# Editing a nanobody against a DUF7693 protein

The nanobody covered a patch of helices, strands and a connecting loop on a DUF7693 domain-containing protein from Pseudomonadaceae. This surface mixed acidic side chains with exposed backbone and a nonpolar area formed by a tyrosine and a methionine. All structures and binding effects described here were computed, and none was measured.

Target sequence: MNQPAANVTNLPAREVYQRLKDVCLGTATARRHGQQNWNDVHSGLVTIDIDGWLITLNKEAGALDYCAACTTPDGRHSDMHSWAERGTDPLELLSVWERGRLEAVLETLR

Starting nanobody: QVQLQESGGGLVQAGGSLRLSCAASGNIDSINAMGWYRQAPGKEREFVAAIFRSGVTLYADSVKGRFTISRDNAKNTVYLQMNSLKPEDTAVYYCASLGNDYWGQGTQVTVSS

Here is the predicted structure of the unmutated complex.
Amino acid sequence: MNQPAANVTNLPAREVYQRLKDVCLGTATARRHGQQNWNDVHSGLVTIDIDGWLITLNKEAGALDYCAACTTPDGRHSDMHSWAERGTDPLELLSVWERGRLEAVLETLR
Amino acid sequence: QVQLQESGGGLVQAGGSLRLSCAASGNIDSINAMGWYRQAPGKEREFVAAIFRSGVTLYADSVKGRFTISRDNAKNTVYLQMNSLKPEDTAVYYCASLGNDYWGQGTQVTVSS
Repeated sequence: MNQPAANVTNLPAREVYQRLKDVCLGTATARRHGQQNWNDVHSGLVTIDIDGWLITLNKEAGALDYCAACTTPDGRHSDMHSWAERGTDPLELLSVWERGRLEAVLETLR
Repeated sequence: QVQLQESGGGLVQAGGSLRLSCAASGNIDSINAMGWYRQAPGKEREFVAAIFRSGVTLYADSVKGRFTISRDNAKNTVYLQMNSLKPEDTAVYYCASLGNDYWGQGTQVTVSS
């Protein structure tokens, strides 16, 4: 038997990227998750809620760095290790313009 | 357009060390995260290590504790220090950008017993 396919996440980076892109396009709404506000974190992990998708992002010196994890409303989960194994990260799939737009939207969250 | 060029591969005895380099050139502002992947004959390409803009690193379990990925932003170069090499590490090693689908041409590492 070769490598098991069962540990391939059923949440690929492209799906998380598409959810982030939906925020850039205005077709999905991002909100604060829990008590932590995006604007109160200078460096570190912040989880946001995009229409039920819980997406944990790393800030570094006020800017987006990488996507650490994501859990979907239907219970799918993946993280940075699984995405890197497949050569990708959800934030790296965004264009420079989309990344800038996402940062601007997140700065408006309460 | 980005060009990635690996170097530093070669033949080494088991237990030895090598340091691979990956120099990036071109429109490198689009690259924030870099990784090393490897492919042995007859096998699928597999993840080795990655480094993100912040300096956070990831490693495959098979190389953890033996390999170290690092980055010199002034030189636009990513390194893979490979220690305690085993014959199982024999492969062509590729550097790649995460998400942007830029890949180097590969450098051969051969570990003899």

Residues are numbered sequentially along each chain, without an antibody numbering scheme. Each trial was built on and compared with the best design so far, called the reference.

## CDR1 and CDR2 at the acidic and nonpolar patches

Trial 1 made N32R in CDR1, and predicted binding was improved. The binder's Asn32 had only grazed the target's Glu92 and Arg99. Arginine lay against both, formed a salt bridge with Glu92 and hydrogen-bonded to the backbone of target Leu64. The charge pairing probably outweighed repulsion from Arg99 and the loss of contact between binder Leu98 and target Ala84. N32R was carried forward.

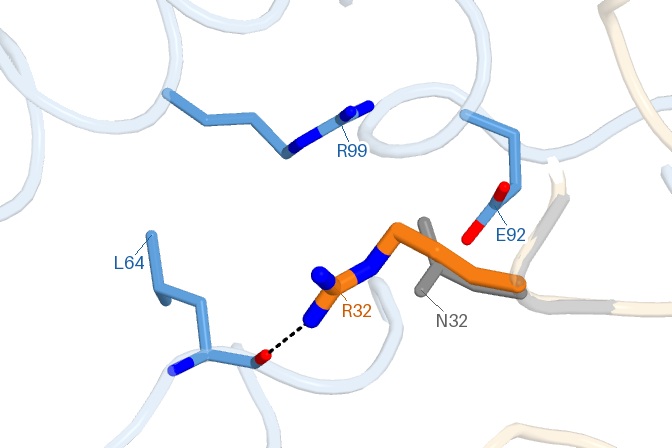
N32R is shown with target Leu64, Glu92 and Arg99, with the old side chain gray, the new one orange and target residues blue. These views use one predicted model apiece and draw its polar contacts as dashes; the text counts only contacts that most of the models share.

Trial 2, F52L in CDR2, ranked far lower. The binder's Phe52 had rested against target Tyr66, Met80 and Asp89, whereas the leucine variant could not be placed reliably. Leucine is also hydrophobic, but may lack the broad, flat face needed to span these residues.

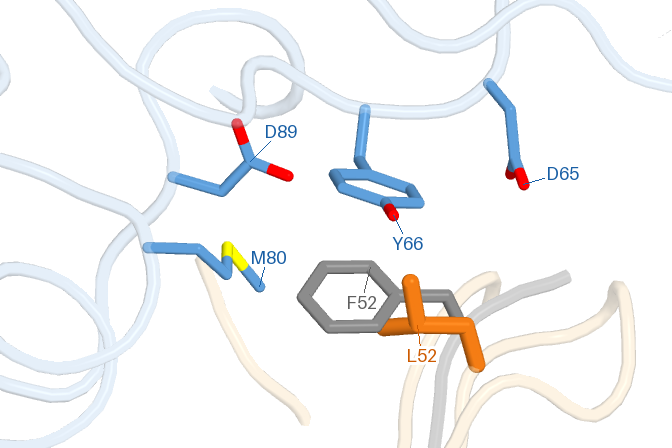
F52L is shown with target Asp65, Tyr66, Met80 and Asp89.

In trial 3, F52H was strongly disfavored by the calculation. Its binding mode was uncertain too. Histidine keeps a ring but is smaller and more polar, so aromatic character alone seemed insufficient beside target Tyr66 and Met80.

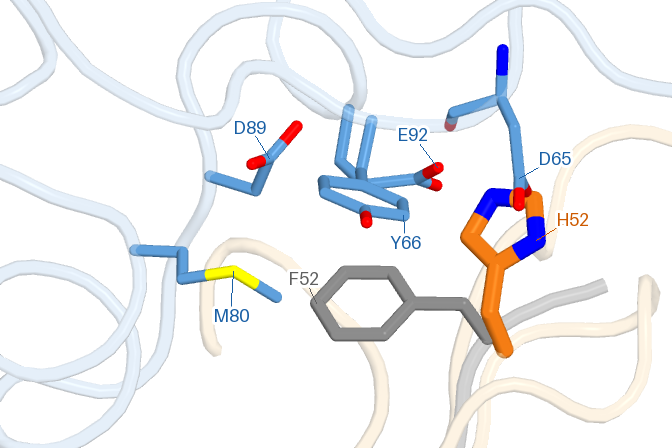
F52H, laid onto the earlier pose, is shown with target Tyr66, Met80 and Asp89.

Trial 4 tested R32I, which greatly underperformed in silico. No dependable complex emerged. Isoleucine can supply neither arginine's salt bridge to target Glu92 nor its side-chain hydrogen bonding, a likely reason for the drop.

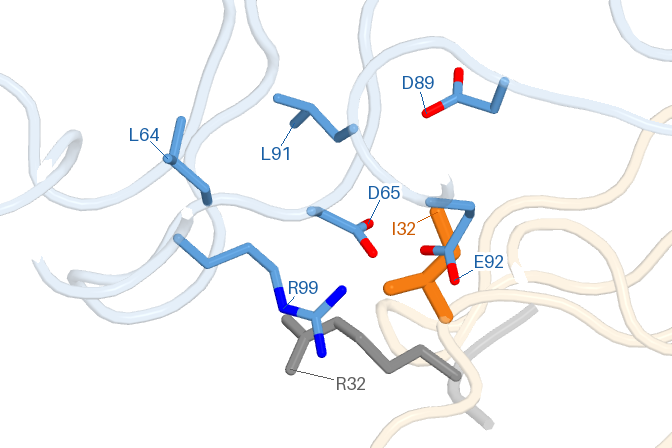
R32I, laid onto the earlier pose, is shown with target Leu64, Glu92 and Arg99.

With L58F in trial 5, predicted binding was sharply reduced. The binder's Leu58, in CDR2, had nestled against helical Met80 and His81 of the target. The variant's position was unresolved, but a rigid ring may have been hard to accommodate there.

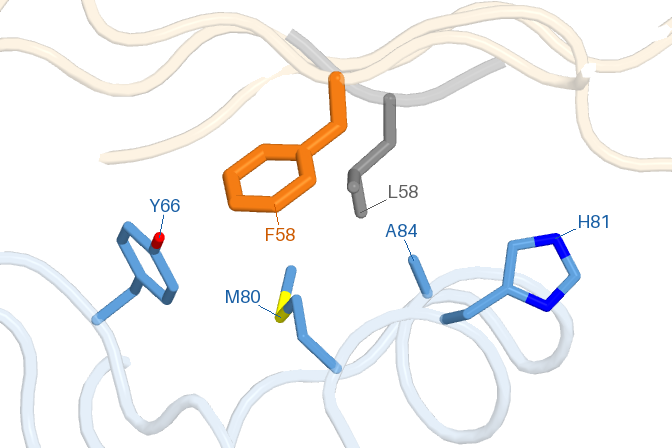
L58F is shown with target Tyr66, Met80, His81 and Ala84.

Trial 6, R53L in CDR2, ranked much lower. The binder's Arg53 had only brushed target Ala63 and Asp65, and the variant had no trustworthy placement, so the contacts did not explain the loss. Positive charge near an acidic surface may have helped from a distance.

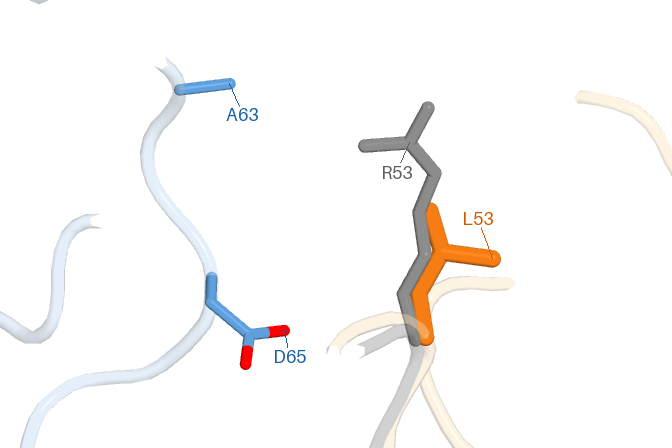
R53L, laid onto the earlier pose, is shown with target Ala63 and Asp65.

Trial 7 combined A33R and F52Y, and the pair was heavily disfavored. The binder's Ala33, in CDR1, had sat against target Glu92, which arginine hardly reached despite its opposite charge. Tyr52 retained contact with target Tyr66 and Met80 but lost Asp89. Binder Arg32 also lost its bond to target Leu64, and binder Leu98 its contact with Thr88. Added bulk may have disturbed the fit, though neither edit could be blamed individually.

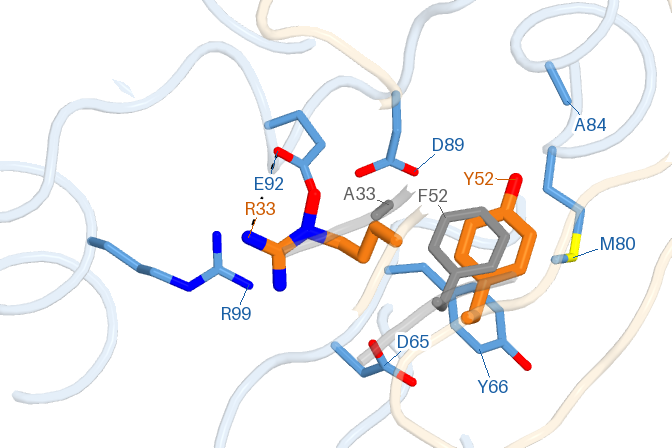
A33R and F52Y are shown with target Tyr66, Met80, Asp89 and Glu92.

L58N, in trial 8, underperformed by a wide margin and left the binding geometry in doubt. Asparagine is close to leucine in size but polar. Together with L58F, this suggested that the site beside target Met80 and His81 needed both leucine's shape and its hydrophobicity.

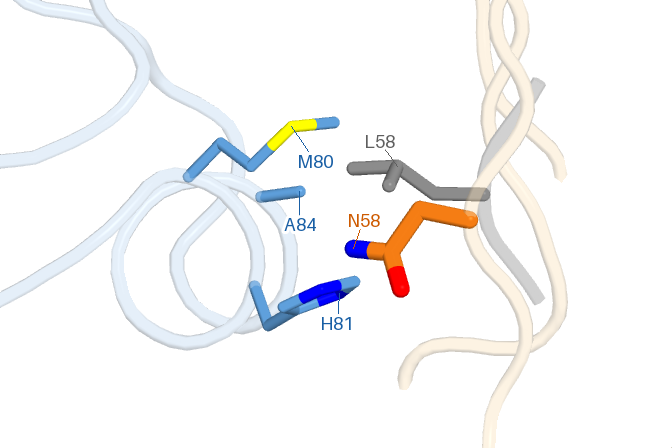
L58N is shown with target Met80, His81 and Ala84.

## The CDRs along the target's strands and loop

Trial 9 paired L58F with L98F in CDR3, and predicted binding was reduced. The binder's Phe58 touched target Tyr66 and Met80, giving up His81. Phe98 kept leucine's contacts with loop residues Gly87 and Thr88 and extended to Met80 and Ala84. Binder Arg32 traded its bond to target Leu64 for interactions with Asp65 and Asp89, while Ala33 left Glu92. The setback was smaller than with L58F alone, so the ring at 98 may have partly compensated.

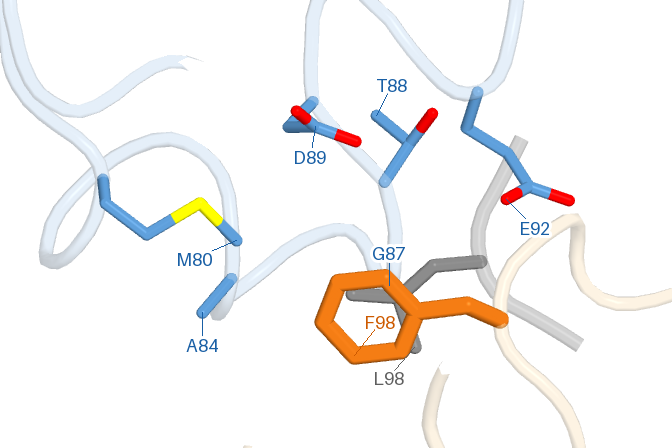
L98F is shown with target Met80, Ala84, Gly87 and Thr88.

Trial 10 introduced S54G and V56I in CDR2, and this design outperformed the reference in silico. The binder's Ser54 had touched target Glu60 and hydrogen-bonded to Asp65 through its side chain. Glycine held Asp65 through its backbone alone. Ile56 lay against target Tyr66 as valine had, while binder Arg32 lost its bond to Leu64. A more flexible turn or fuller coverage of the tyrosine could have helped, but the effects were not separated. Both edits joined N32R in the reference.

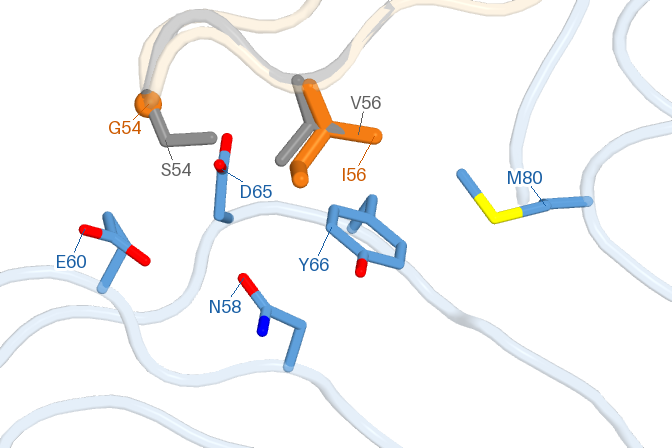
S54G and V56I are shown with target Glu60, Asp65 and Tyr66.

In trial 11, M34R in CDR1 ranked lower. Neither side chain made lasting contact with the target, and binder Arg32 gained a backbone hydrogen bond to Glu92, so the interface offered no explanation. This position usually faces a nanobody's core, where a charge would be costly.

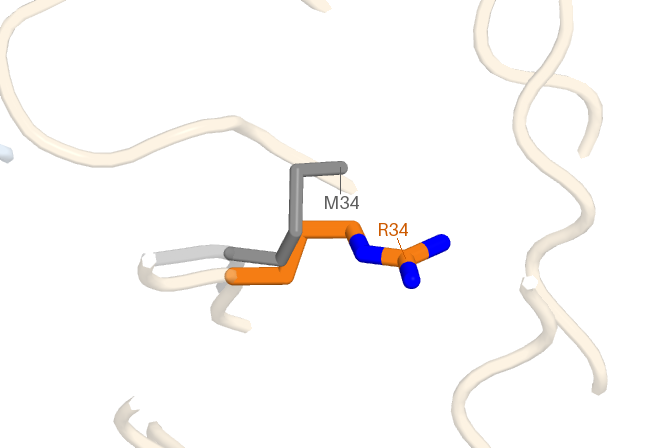
M34R is shown, with no target residue close enough to be drawn.

Trial 12 made L98V, and predicted binding was greatly reduced. In this reference, the binder's Leu98 touched target Ala84, Gly87 and Thr88, but valine reached only Thr88. Binder Arg32 lost its salt bridge to target Glu92, although it and binder Asn100 gained hydrogen bonds with that residue. Valine was probably too short to cover the loop.

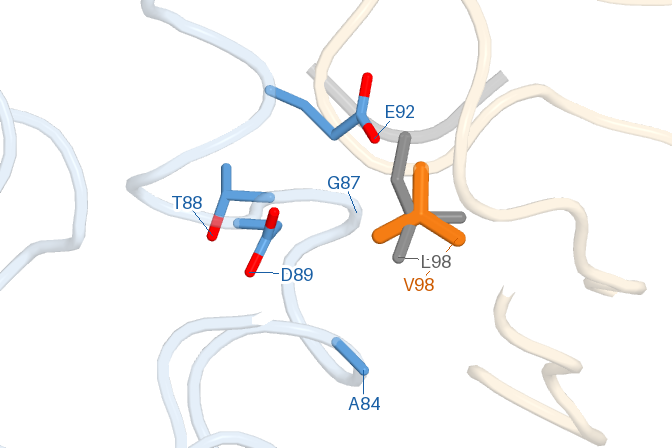
L98V is shown with target Ala84, Gly87, Thr88 and Glu92.

G54K and L58Y, together in trial 13, were strongly disfavored by the calculation. The model could not settle how this variant bound. Lysine might have strained the turn facing target Asp65, and tyrosine might have crowded Met80 and His81, but their contributions remained unknown.

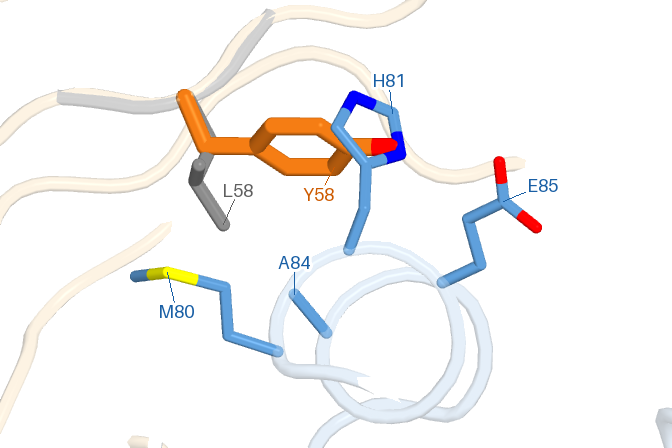
L58Y, laid onto the earlier pose, is shown with target Met80, His81, Ala84 and Glu85.

## CDR1 around the target's Glu92

Trial 14, R32K, ranked far below the reference. The binder's Arg32 had paired with target Glu92 while lying against Arg99, and the lysine variant found no convincing placement. Charge alone seemed inadequate, perhaps because arginine's longer side chain and flat guanidinium group offer more ways to hydrogen-bond.

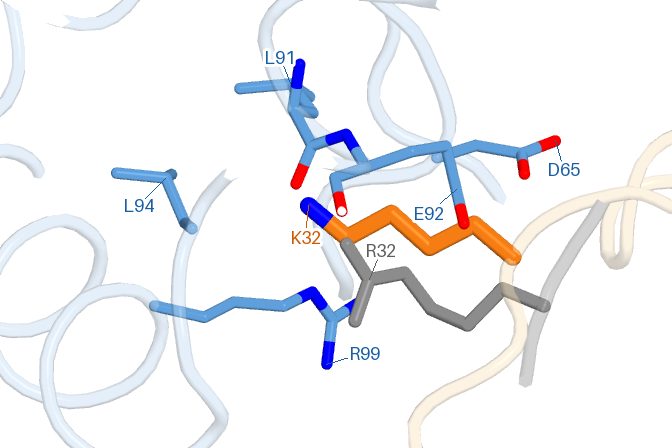
R32K, laid onto the earlier pose, is shown with target Asp65, Glu92 and Arg99.

Trial 15, A33S, was favored by the calculation. The binder's Ala33 had touched target Glu92 and bonded to it through the backbone. Serine preserved this and added a hydrogen bond from its hydroxyl. Binder Arg53 gained a salt bridge to Glu92, while Arg32 bonded to that residue's backbone and moved away from target Arg99. A small donor apparently suited the tight space beside the carboxylate, and A33S was carried forward.

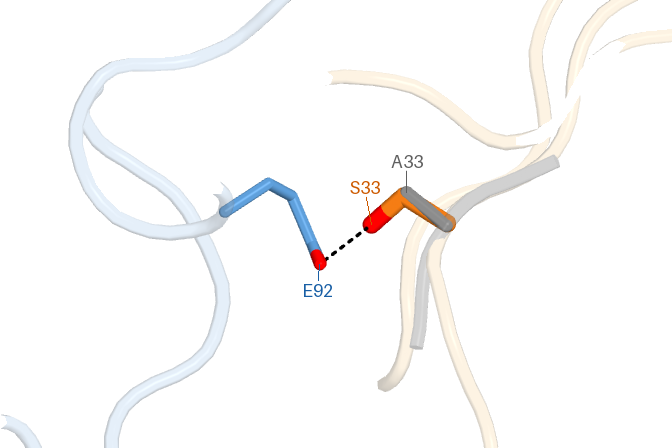
A33S is shown with target Glu92.

Trial 16 combined R32S and S33T, which underperformed in silico. The binder's Ser32 hydrogen-bonded to target Glu92 but could not form a salt bridge. Thr33 kept serine's contacts and also bonded to target Asp89. Elsewhere, binder Arg53 lost its backbone bond to Asp65 and Leu58 left His81, while Leu98 gained Ala84 and Asn100 bonded to Glu92. The new bonds perhaps failed to replace the charge pair, though neither edit was tested alone.

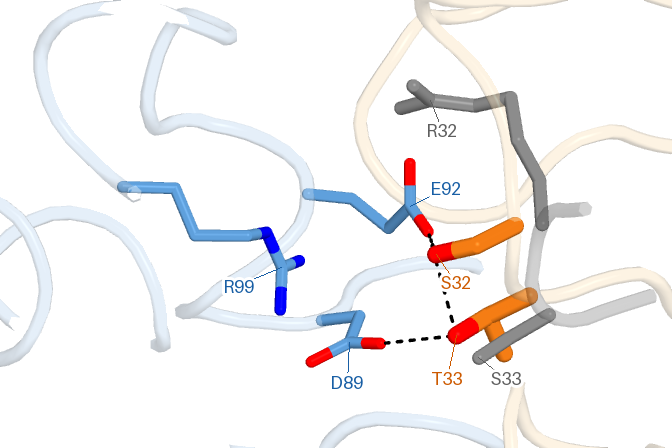
R32S and S33T are shown with target Asp89, Glu92 and Arg99.

Trial 17 tested R32K with Ser33 present, and predicted binding was reduced. Where the binder's arginine had engaged both the side chain and backbone of target Glu92, lysine made only glancing contact. This again suggested that arginine's geometry mattered along with its charge.

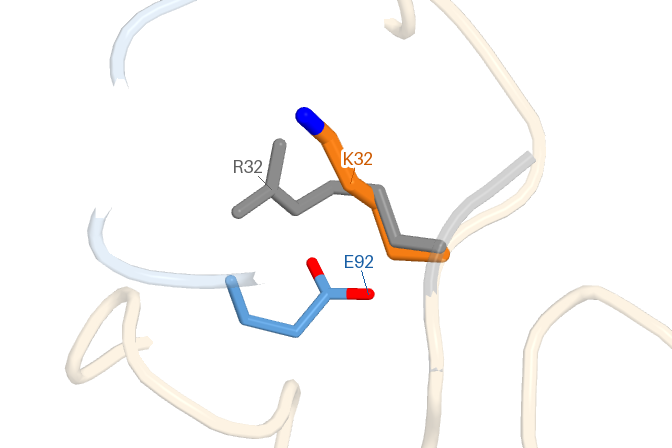
R32K is shown with target Glu92.

## The interface as a whole

The best design came from trial 15 and carried N32R, A33S, S54G and V56I. It ranked far higher than the starting nanobody, and its interface was predicted with confidence.

Final nanobody: QVQLQESGGGLVQAGGSLRLSCAASGNIDSIRSMGWYRQAPGKEREFVAAIFRGGITLYADSVKGRFTISRDNAKNTVYLQMNSLKPEDTAVYYCASLGNDYWGQGTQVTVSS

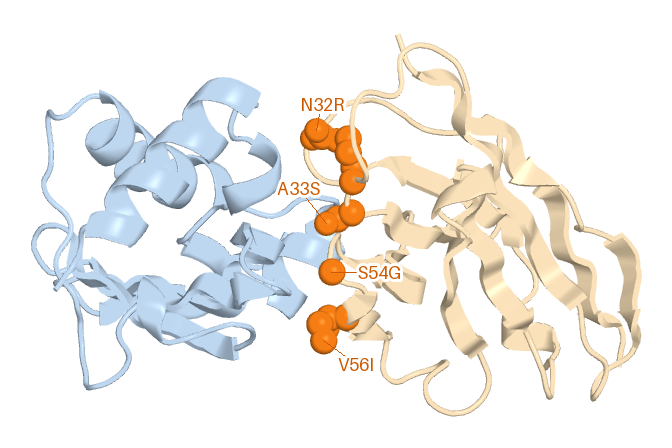
The final complex is shown with the target pale blue, the binder pale orange and side chains that differ from the start as orange spheres.

The predictions favored surrounding the target's Glu92 with binder arginines at 32 and 53 and a small hydrogen-bond donor, serine, at 33, even with target Arg99 nearby. On the nonpolar patch, they favored binder Phe52 against Tyr66 and Met80, and Leu58 against Met80 and His81. Gly54 and Ile56, facing target Asp65 and Tyr66, were favored as a pair. Binder position 98 appeared to need a hydrophobic side chain long enough to cover target Gly87 and Thr88. The binder's Gly99 and framework residues Tyr37 and Phe47, never edited, completed the interface along target Ala84, Glu85 and Gly87.

The predictions argued against replacing either arginine, even with lysine at 32, and against smaller or more polar residues at 52. They also disfavored rings or polar groups at 58, a shorter side chain at 98 and a charge at 34.